The binder covered a largely nonpolar surface of a polyketide cyclase from an unclassified Pseudonocardia: a helix presenting valines and an isoleucine, together with neighboring strands and loops that carry tryptophans, leucines and several arginines. All structures and binding effects described here came from computation, and none was measured.

Target sequence: MPRSRTISDEIHVEASPEALWRLVADPARYPEWSPENTGATLPAGSTPAVGDAFVGSNRRGPLQWTTRCVVTEVEPGRRFGFSARDWGLRSPSLRIRNAAWRYQLEPDGTATRVRLTWTDERPWPDVVAAVVDRIVTGGHTFAEFQRDNIGRSLAGLRRVAERTG

Starting binder, 67 residues with three helices: SPLRQPSAEELEEALRALREYRPEMPERVFRALHRGLKDTARAVREHGAGSPEAREAHAAVRNLFFN

In silico complex, binder last:
């Protein structure tokens, strides 16, 4: 059975693309609205560039992990993306290519359509990913975790963006 | 709440998949995962799913990826 390699969702947000870009392109702010991110090592308010690296800290219930991420896309007001290249517990010590994340912002009058996409980049056969996922997550897949995360992340982003303006 | 523990069948399926498909990962990680799955399967067969031995072995596999 093929795994779901790409999960994406889209919402309408009553905020400008520029206002939203300042949130999504600043990983240090992700804890303000992301349900799973608990921190990032990139200084808040910095202007990201392709190739910049940061360590994201994450939690889902009893599960905690870190990833080393590399910024892969920066188009101000339009796109911000990064790739998780290493994985681990307190530090991302396992060199496992993991996933990519991408925010896309499309103007919609005075509002914005925001799309968030997760892509499974593990170079593993689908059957291996399926069985390993089930064992390490206790009966789920990483795609299932990320589908939930995306929906809640977009809802949180909208709440923050519309509150400020 | 503790994560759901795998059955012996799920562990053997994972071991077969690792052997047959040989996923790309660092050798140290592959060996640790393979050994961890084997130890968990043994603990489940010898002591039962849900036993302290099986829970401990499963946690070691999980901790390669999560805390």
């Amino acid at each position: 059975m093929p795994r779901s390699r790409t999960i994406s969702d889209e919402i309408h947000v009553e905020a400008s693309p520029e206002a939203l870009w300042r949130l999504v392109a600043d990983p240090a702010r992700y804890p303000e609205w992301s349900p799973e991110n608990t921190g990032a090592t990139l200084p808040a308010g910095s202007t990201p560039a392709v190739g910049d690296a940061f360590v994201g800290s994450n939690r889902r219930g009893p599960l905690q992990w870190t990833t080393r991420c590399v910024v892969t896309e920066v188009e101000p007001g339009r796109r911000f993306g990064f790739s998780a290249r290493d994985w681990g517990l307190r530090s991302p010590s396992l060199r496992i290519r993991n996933a990519a994340w991408r925010y896309q912002l499309e103007p919609d009058g005075t509002a914005t359509r925001v799309r968030l996409t997760w892509t499974d980049e593990r170079p593993w056969p689908d059957v291996v990913a399926a069985v390993v996922d089930r064992i390490v997550t206790g009966g789920h897949t990483f795609a299932e975790f990320q589908r939930d995360n995306i929906g809640r992340s977009l809802a949180g982003l909208r709440r923050v963006a519309e509150r400020t303006g | 709440s503790p994560l759901r523990q795998p059955s012996a069948e799920e562990l053997e399926e994972a071991l077969r998949a690792l052997r047959e498909y040989r996923p790309e990962m660092p050798e140290r990680v592959f060996r640790a995962l393979h050994r961890g799955l084997k130890d968990t399967a043994r603990a489940v067969r010898e002591h039962g799913a849900g036993s302290p031995e099986a829970r401990e072995a499963h946690a070691a596999v999980r901790n390669l990826f999560f805390n």

Each step changed the incumbent, meaning the best design up to that point. The first change, L37A, was predicted to impair binding severely. Leu37, in the binder's second helix, had rested against Ile135 on the target helix, and with alanine there the binder could not be placed reliably. The shorter side chain probably left a gap in the nonpolar packing, against the target or within the binder itself.

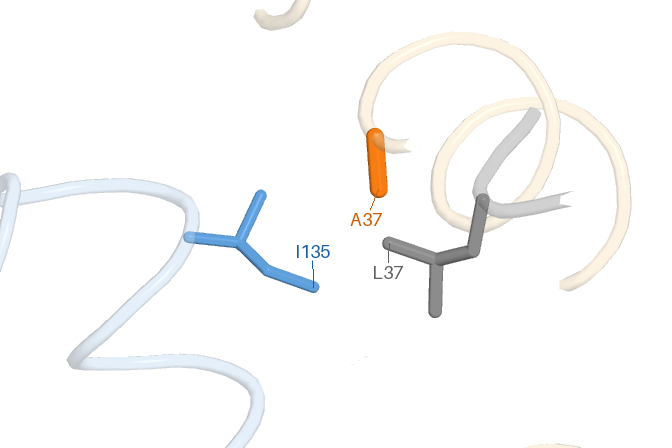
L37A beside target Ile135, with the old side chain in gray, the new one in orange and target residues in blue. Here and below, any dashes link polar atoms that lie close in one sampled model; the description keeps to bonds found in a majority of the models.

E10D+R28E+R62W was also predicted to bind far worse. Binder Glu10 had formed a salt bridge with target Arg134, binder Arg62 had lain against target Leu63, and binder Arg28 had only grazed target Ser93 and Leu94. No dependable pose emerged, so the shortened acid, the reversed charge and the bulky indole all remained suspects.

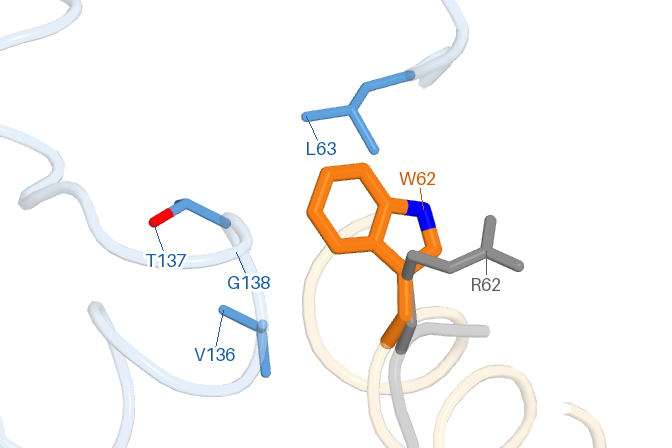
R62W, laid onto the earlier pose, with target Leu63, Val136, Thr137 and Gly138.

E13I+F66E+N67Q was predicted to impair binding greatly, leaving the binder's position uncertain. Binder Phe66 had sat among target Leu63, Trp65, Val136 and Phe142, where a carboxylate would be costly to bury. That was a plausible cause, but the step also removed binder Glu13's salt bridge to target Arg134 and lengthened binder Asn67, whose backbone had paired with that of target Gln64.

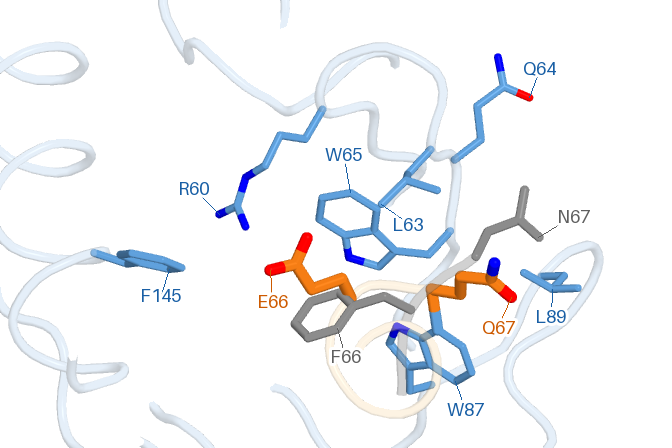
F66E+N67Q among target residues including Leu63, Gln64, Trp65 and Leu89.

With E24F alone, the design was predicted to bind much worse. Glu24, in the loop after the binder's first helix, had touched target Pro123 and made a hydrogen bond from its backbone to target Trp124. Phenylalanine could in principle keep that bond, and the variant had no reliable pose, so the contacts did not explain so large a loss.

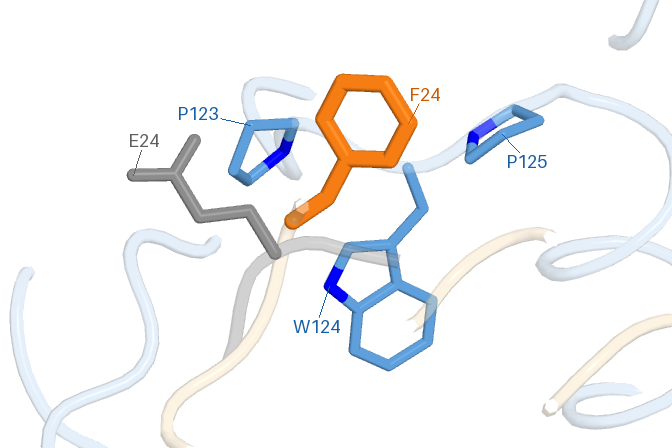
E24F, laid onto the earlier pose, near target Pro123, Trp124 and Pro125.

A14V+A17M+F65M was predicted to impair binding heavily, again without a trustworthy placement. The binder's two alanines had fitted against target Val131 and Val128, while its Phe65 had contacted target Val132 and Val136. Larger side chains may have crowded the close approach between helices, or methionine may have been a poor substitute for the broad, rigid ring.

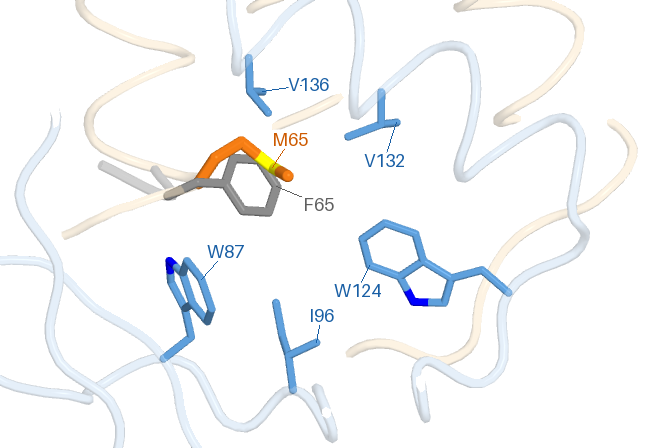
F65M, laid onto the earlier pose, with target Trp87, Ile96, Trp124, Val132 and Val136.

Q5L+H58N+R62M was predicted to improve binding, and it became the incumbent. Binder Gln5 had lacked a steady contact, whereas Leu5 lay against target Gly138 and hydrogen-bonded through its backbone to target Arg134. In the binder's third helix, Asn58 rested on target Ile135, replacing the histidine's hydrogen bond to that residue's backbone, and Met62 brushed target Leu63, Ile135 and Val136. The pose shifted, bringing binder Arg4 and Pro6 onto target Arg134 while binder Glu13 lost its salt bridge. A flexible, uncharged methionine plausibly suited its nonpolar neighbors better than arginine had, though none of the three changes could be credited alone.

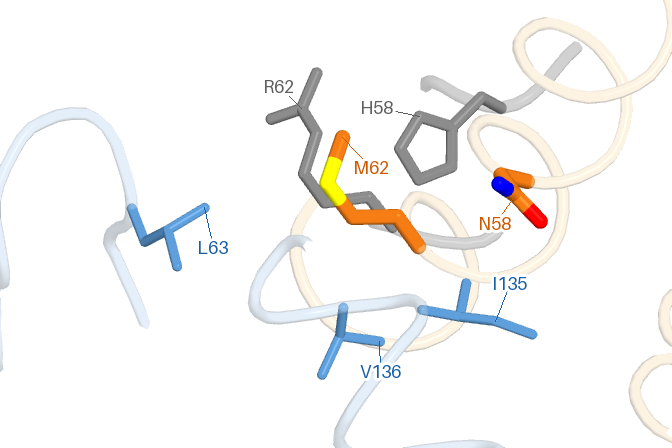
H58N+R62M with target Leu63, Ile135 and Val136.

Adding N63R was predicted to improve binding further, and it was kept. Asn63 in the binder's third helix had made no steady contact, and arginine only just reached target Leu89. More happened nearby: binder Asn67 recovered its backbone pairing with target Gln64, and binder Phe65 settled against target Trp87 while leaving target Ile96, Trp124 and Val132. The benefit may therefore have been indirect, arising from how the binder's C-terminal end was seated.

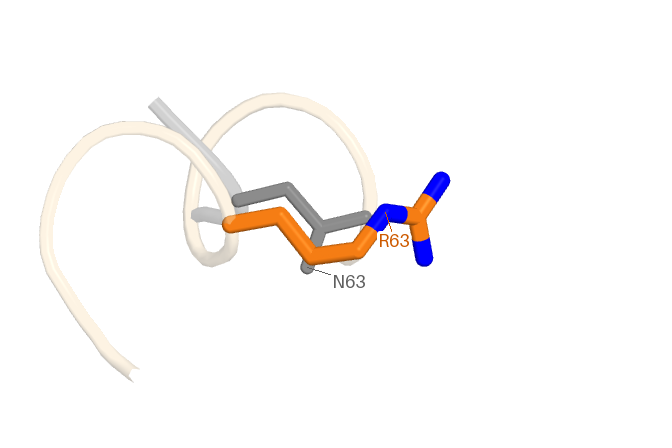
N63R, with no target residue close enough to be drawn.

R35A was predicted to leave binding about the same. Neither arginine nor alanine at this position in the binder's second helix had a lasting contact with the target, which fitted the neutral result. The incumbent kept Arg35.

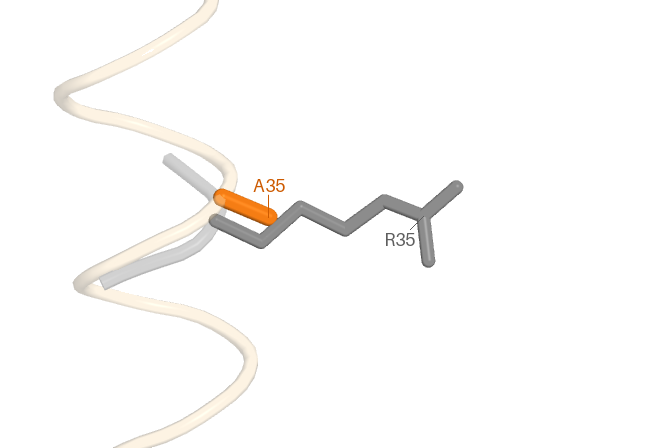
R35A, with no target residue near enough to appear.

R4E+L5V+M25V was predicted to bind far worse and could not be docked with confidence. Binder Arg4 and Leu5 had both held target Arg134 through their backbones, and binder Met25 had leaned on target Trp124. An acid near Arg134 might look attractive, but the existing bonds did not rely on opposite charges. The short, branched valines may have altered the loop backbones or fallen short of their partners.

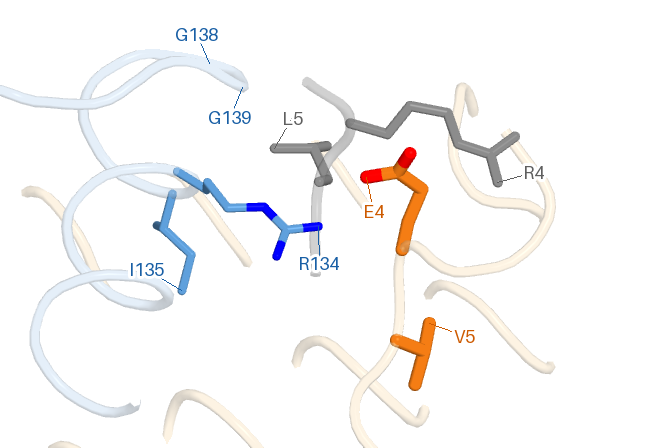
R4E+L5V, laid onto the earlier pose, with target Arg134, Ile135, Gly138 and Gly139.

The three aromatic changes L3Y+N58W+M62F were predicted to impair binding sharply. Binder Leu3 had no steady partner in the incumbent, but Asn58 lay on target Ile135, and Met62 on target Leu63 and Val136. Large rigid rings may have overfilled the space beside the binder's third helix, although there was no reliable pose to confirm this.

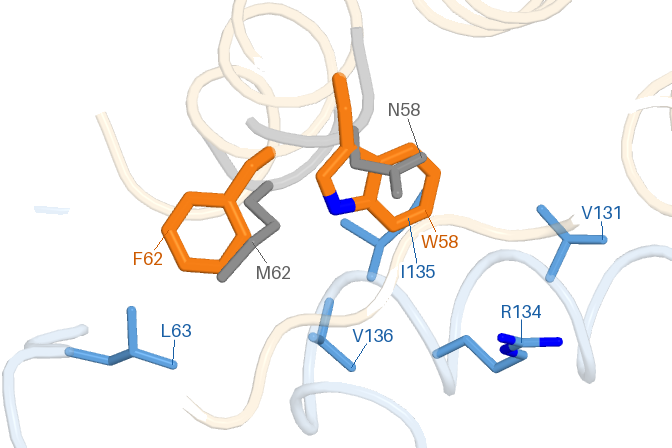
N58W+M62F with target Leu63, Val131, Arg134, Ile135 and Val136.

With N67K, predicted binding was essentially unchanged, and the binder kept Asn67. Lysine preserved the backbone-to-backbone hydrogen bond with target Gln64, as a side-chain swap often can. It lost the contact with target Leu89 and put a positive charge near target Arg90, apparently at little net cost.

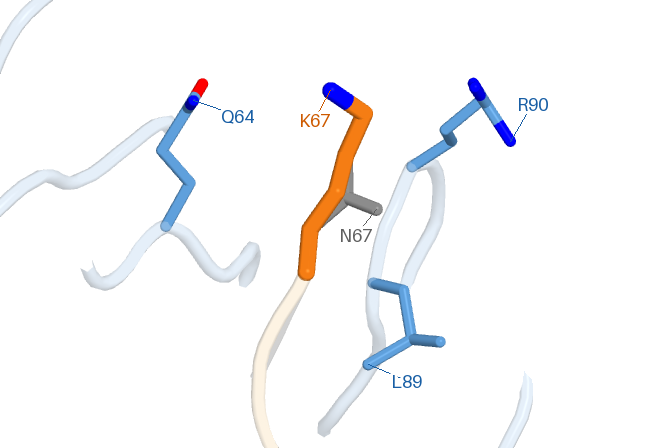
N67K beside target Gln64, Leu89 and Arg90.

L3M+E10R+L64Y was predicted to bind much worse. Reversing the charge at binder position 10 replaced the salt bridge to target Arg134 with a contact on target Val127. Binder Met3 reached target Gly138, but binder Leu5 lost its hold on target Arg134 and Gly138, and binder Pro6 came off target Ile135. Binder Tyr64 lost the leucine's faint touch on target Leu89. Disturbance of the binder's N-terminal segment seemed the likeliest explanation.

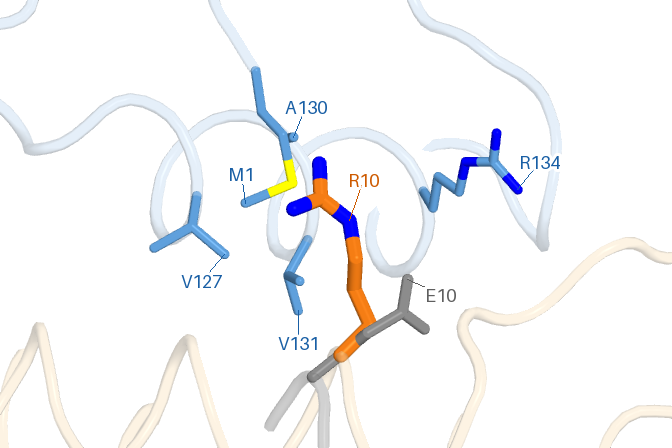
E10R with target Met1, Val127, Ala130, Val131 and Arg134.

P23Y was predicted to impair binding, though less drastically. Binder Pro23 had nestled against target Trp124 and Pro125, while tyrosine found no steady partner. Binder Leu33 also left target Val132, and new contacts at the binder's N-terminus did not compensate. Proline probably offered both a compact nonpolar surface and a backbone constraint that shaped the loop.

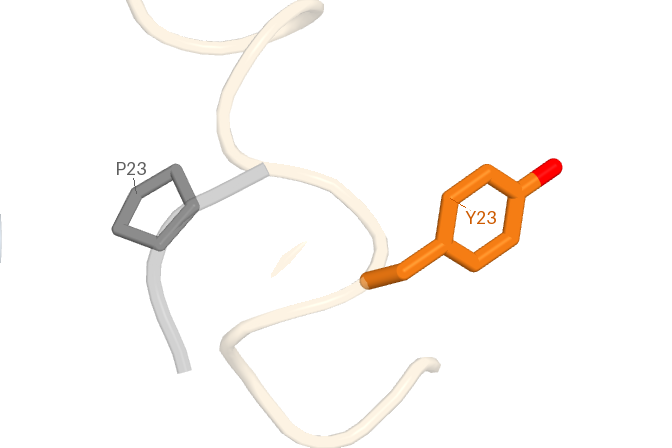
P23Y, with the old binder laid onto the new pose and no target residue close enough to be drawn.

L11M+A17L+L18R, all in the binder's first helix, was predicted to bind far worse. Met11 still touched target Val131, and Leu17 reached target Val128 as well as Pro125, but Arg18 gave up the leucine's contact with Val128. The pose shifted, adding some contacts from the other helices while binder Leu5 and Pro6 lost contacts around target Arg134 and Ile135. Added bulk and a charge facing the valines may both have unseated the helix.

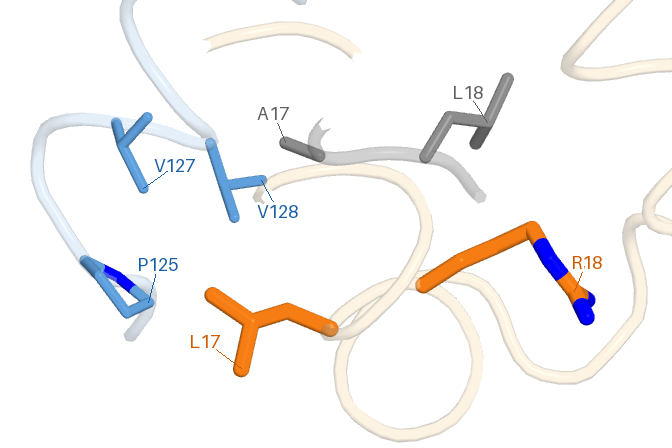
A17L+L18R, with the old binder laid onto the new pose, near target Pro125, Val127 and Val128.

L3P+V29F was predicted to bind better, and both changes were carried forward. Where binder Leu3 had no steady contact, Pro3 lay against target Gly139 and His140, and neighboring binder Arg4 gained a backbone pairing with Gly139. Phe29, in the binder's second helix, met the same target residues as valine had, Leu94 and Ile96, with a larger nonpolar side chain. A stiffer N-terminus, fuller packing or both could have accounted for the gain. It came even though binder Glu10 lost its salt bridge to target Arg134, binder Leu5 lost its hydrogen bond there, and binder Arg4 brought a like charge close.

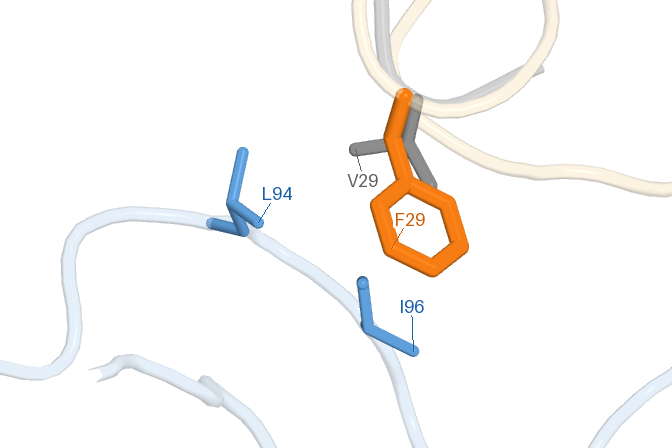
V29F with target Leu94 and Ile96.

Against this new incumbent, S1D+L5H+E24I was predicted to impair binding. Binder Asp1 lost the serine's hydrogen bond to target Glu144, which a second acid would tend to repel. Binder His5 left target Gly138 and merely grazed Arg134, while binder Ile24 traded a salt bridge with target Arg97 for a faint touch on Pro123. Binder Pro3 also slipped off target Gly139 and His140. New hydrogen bonds and the return of binder Glu10's salt bridge evidently did not offset these losses.

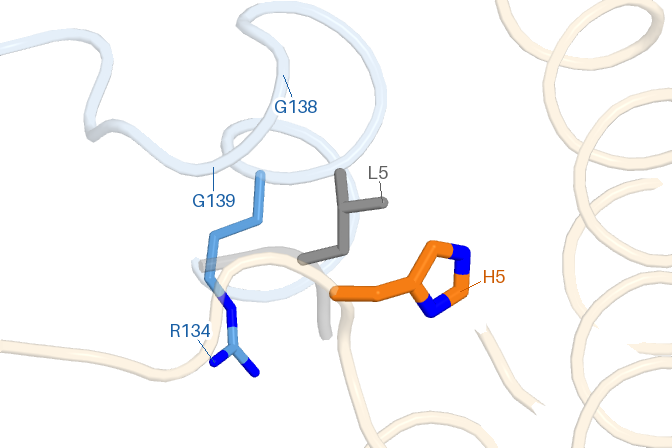
L5H near target Arg134, Gly138 and Gly139.

E10M+L11M+R63E was predicted to impair binding severely. Binder Glu10 and Leu11 had contacted target Met1 and Val131, respectively, whereas the two methionines only skimmed the target helix. Binder Glu63 lost the arginine's light contact with target Leu89. The pose moved, separating binder Arg4 from target Arg134 and binder Pro23 from target Trp124. Removing Arg63, which had helped on its own, probably contributed.

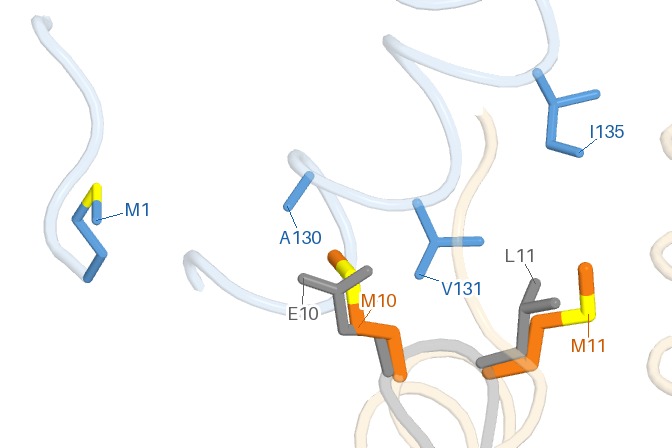
E10M+L11M with target Met1, Ala130, Val131 and Ile135.

With Y21V+F65Y, the design was predicted to bind far worse and had no dependable pose. Binder Phe65 had by then been surrounded by target Trp87, Trp124, Val132 and Val136, where an added hydroxyl might lack room or a hydrogen-bonding partner. Shrinking binder Tyr21, which had covered target Pro125, could equally have mattered.

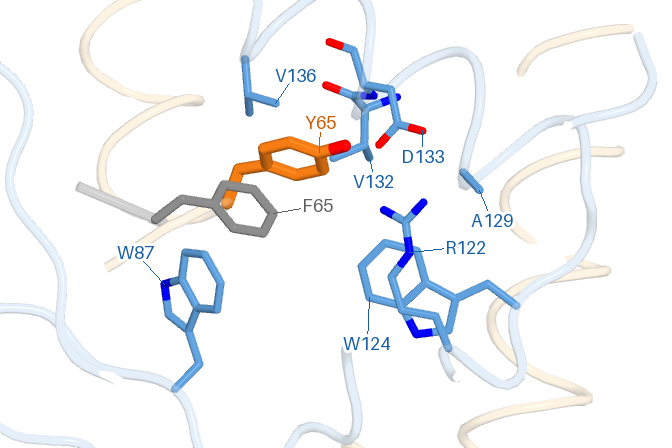
F65Y, laid onto the earlier pose, among target residues including Trp87, Trp124, Val132 and Val136.

L5V+L11V+F66Q was predicted to impair binding greatly, and its placement too was uncertain. It shortened the binder leucines lying on target Gly138 and Val131, and put a polar amide where binder Phe66 had met target Leu63, Trp65 and Val136. As with F66E, the result was consistent with that patch needing a nonpolar partner, though neither change was tested alone.

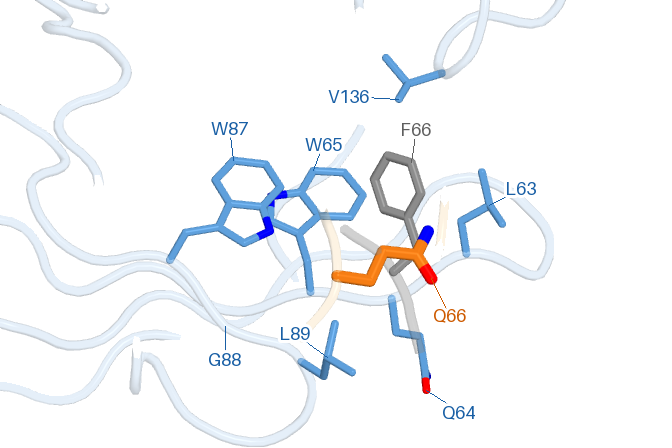
F66Q, laid onto the earlier pose, among target residues including Leu63, Trp65, Trp87 and Val136.

The best design overall was L3P+Q5L+V29F+H58N+R62M+N63R. It was predicted to bind far better than the starting binder, with a confidently modelled interface.

Final sequence: SPPRLPSAEELEEALRALREYRPEMPERFFRALHRGLKDTARAVREHGAGSPEAREANAAVMRLFFN

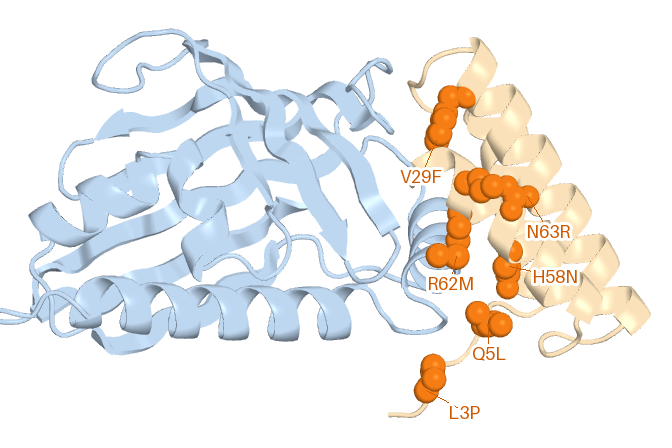
The whole final complex, with the target in pale blue, the binder in pale orange and side chains that differ from the start as orange spheres.

Taken together, the predictions favored a binder that surrounded the target's nonpolar helix with closely fitted side chains. In the binder's first helix, that meant leucines at 11 and 18 and small alanines at 14 and 17, facing the target from Pro125 to Val131. At the binder's other end, it meant phenylalanines at 65 and 66 against the target's tryptophans and valines, a modest asparagine at 58, a flexible methionine at 62 and an arginine at 63. Backbone hydrogen bonds secured both ends, from binder Arg4 to target Arg134 and Gly139 and from binder position 67 to target Gln64. The favored binder also had Pro3 and Leu5 along the target loop from Gly138 to His140, and Phe29 over target Leu94 and Ile96.

Single changes gave the clearest support for binder Pro23, Glu24, Leu37 and Arg63, although Leu37 had no direct target contact in the final model. The other preferences were inferred from combined changes, and binder positions 35 and 67 each tolerated a substitution. The predictions disfavored designs with polar replacements for the binder's two C-terminal phenylalanines, large rings at 58 or 62, added bulk or charge on the nonpolar face of the first helix, or shortened leucines at 5, 11 and 37.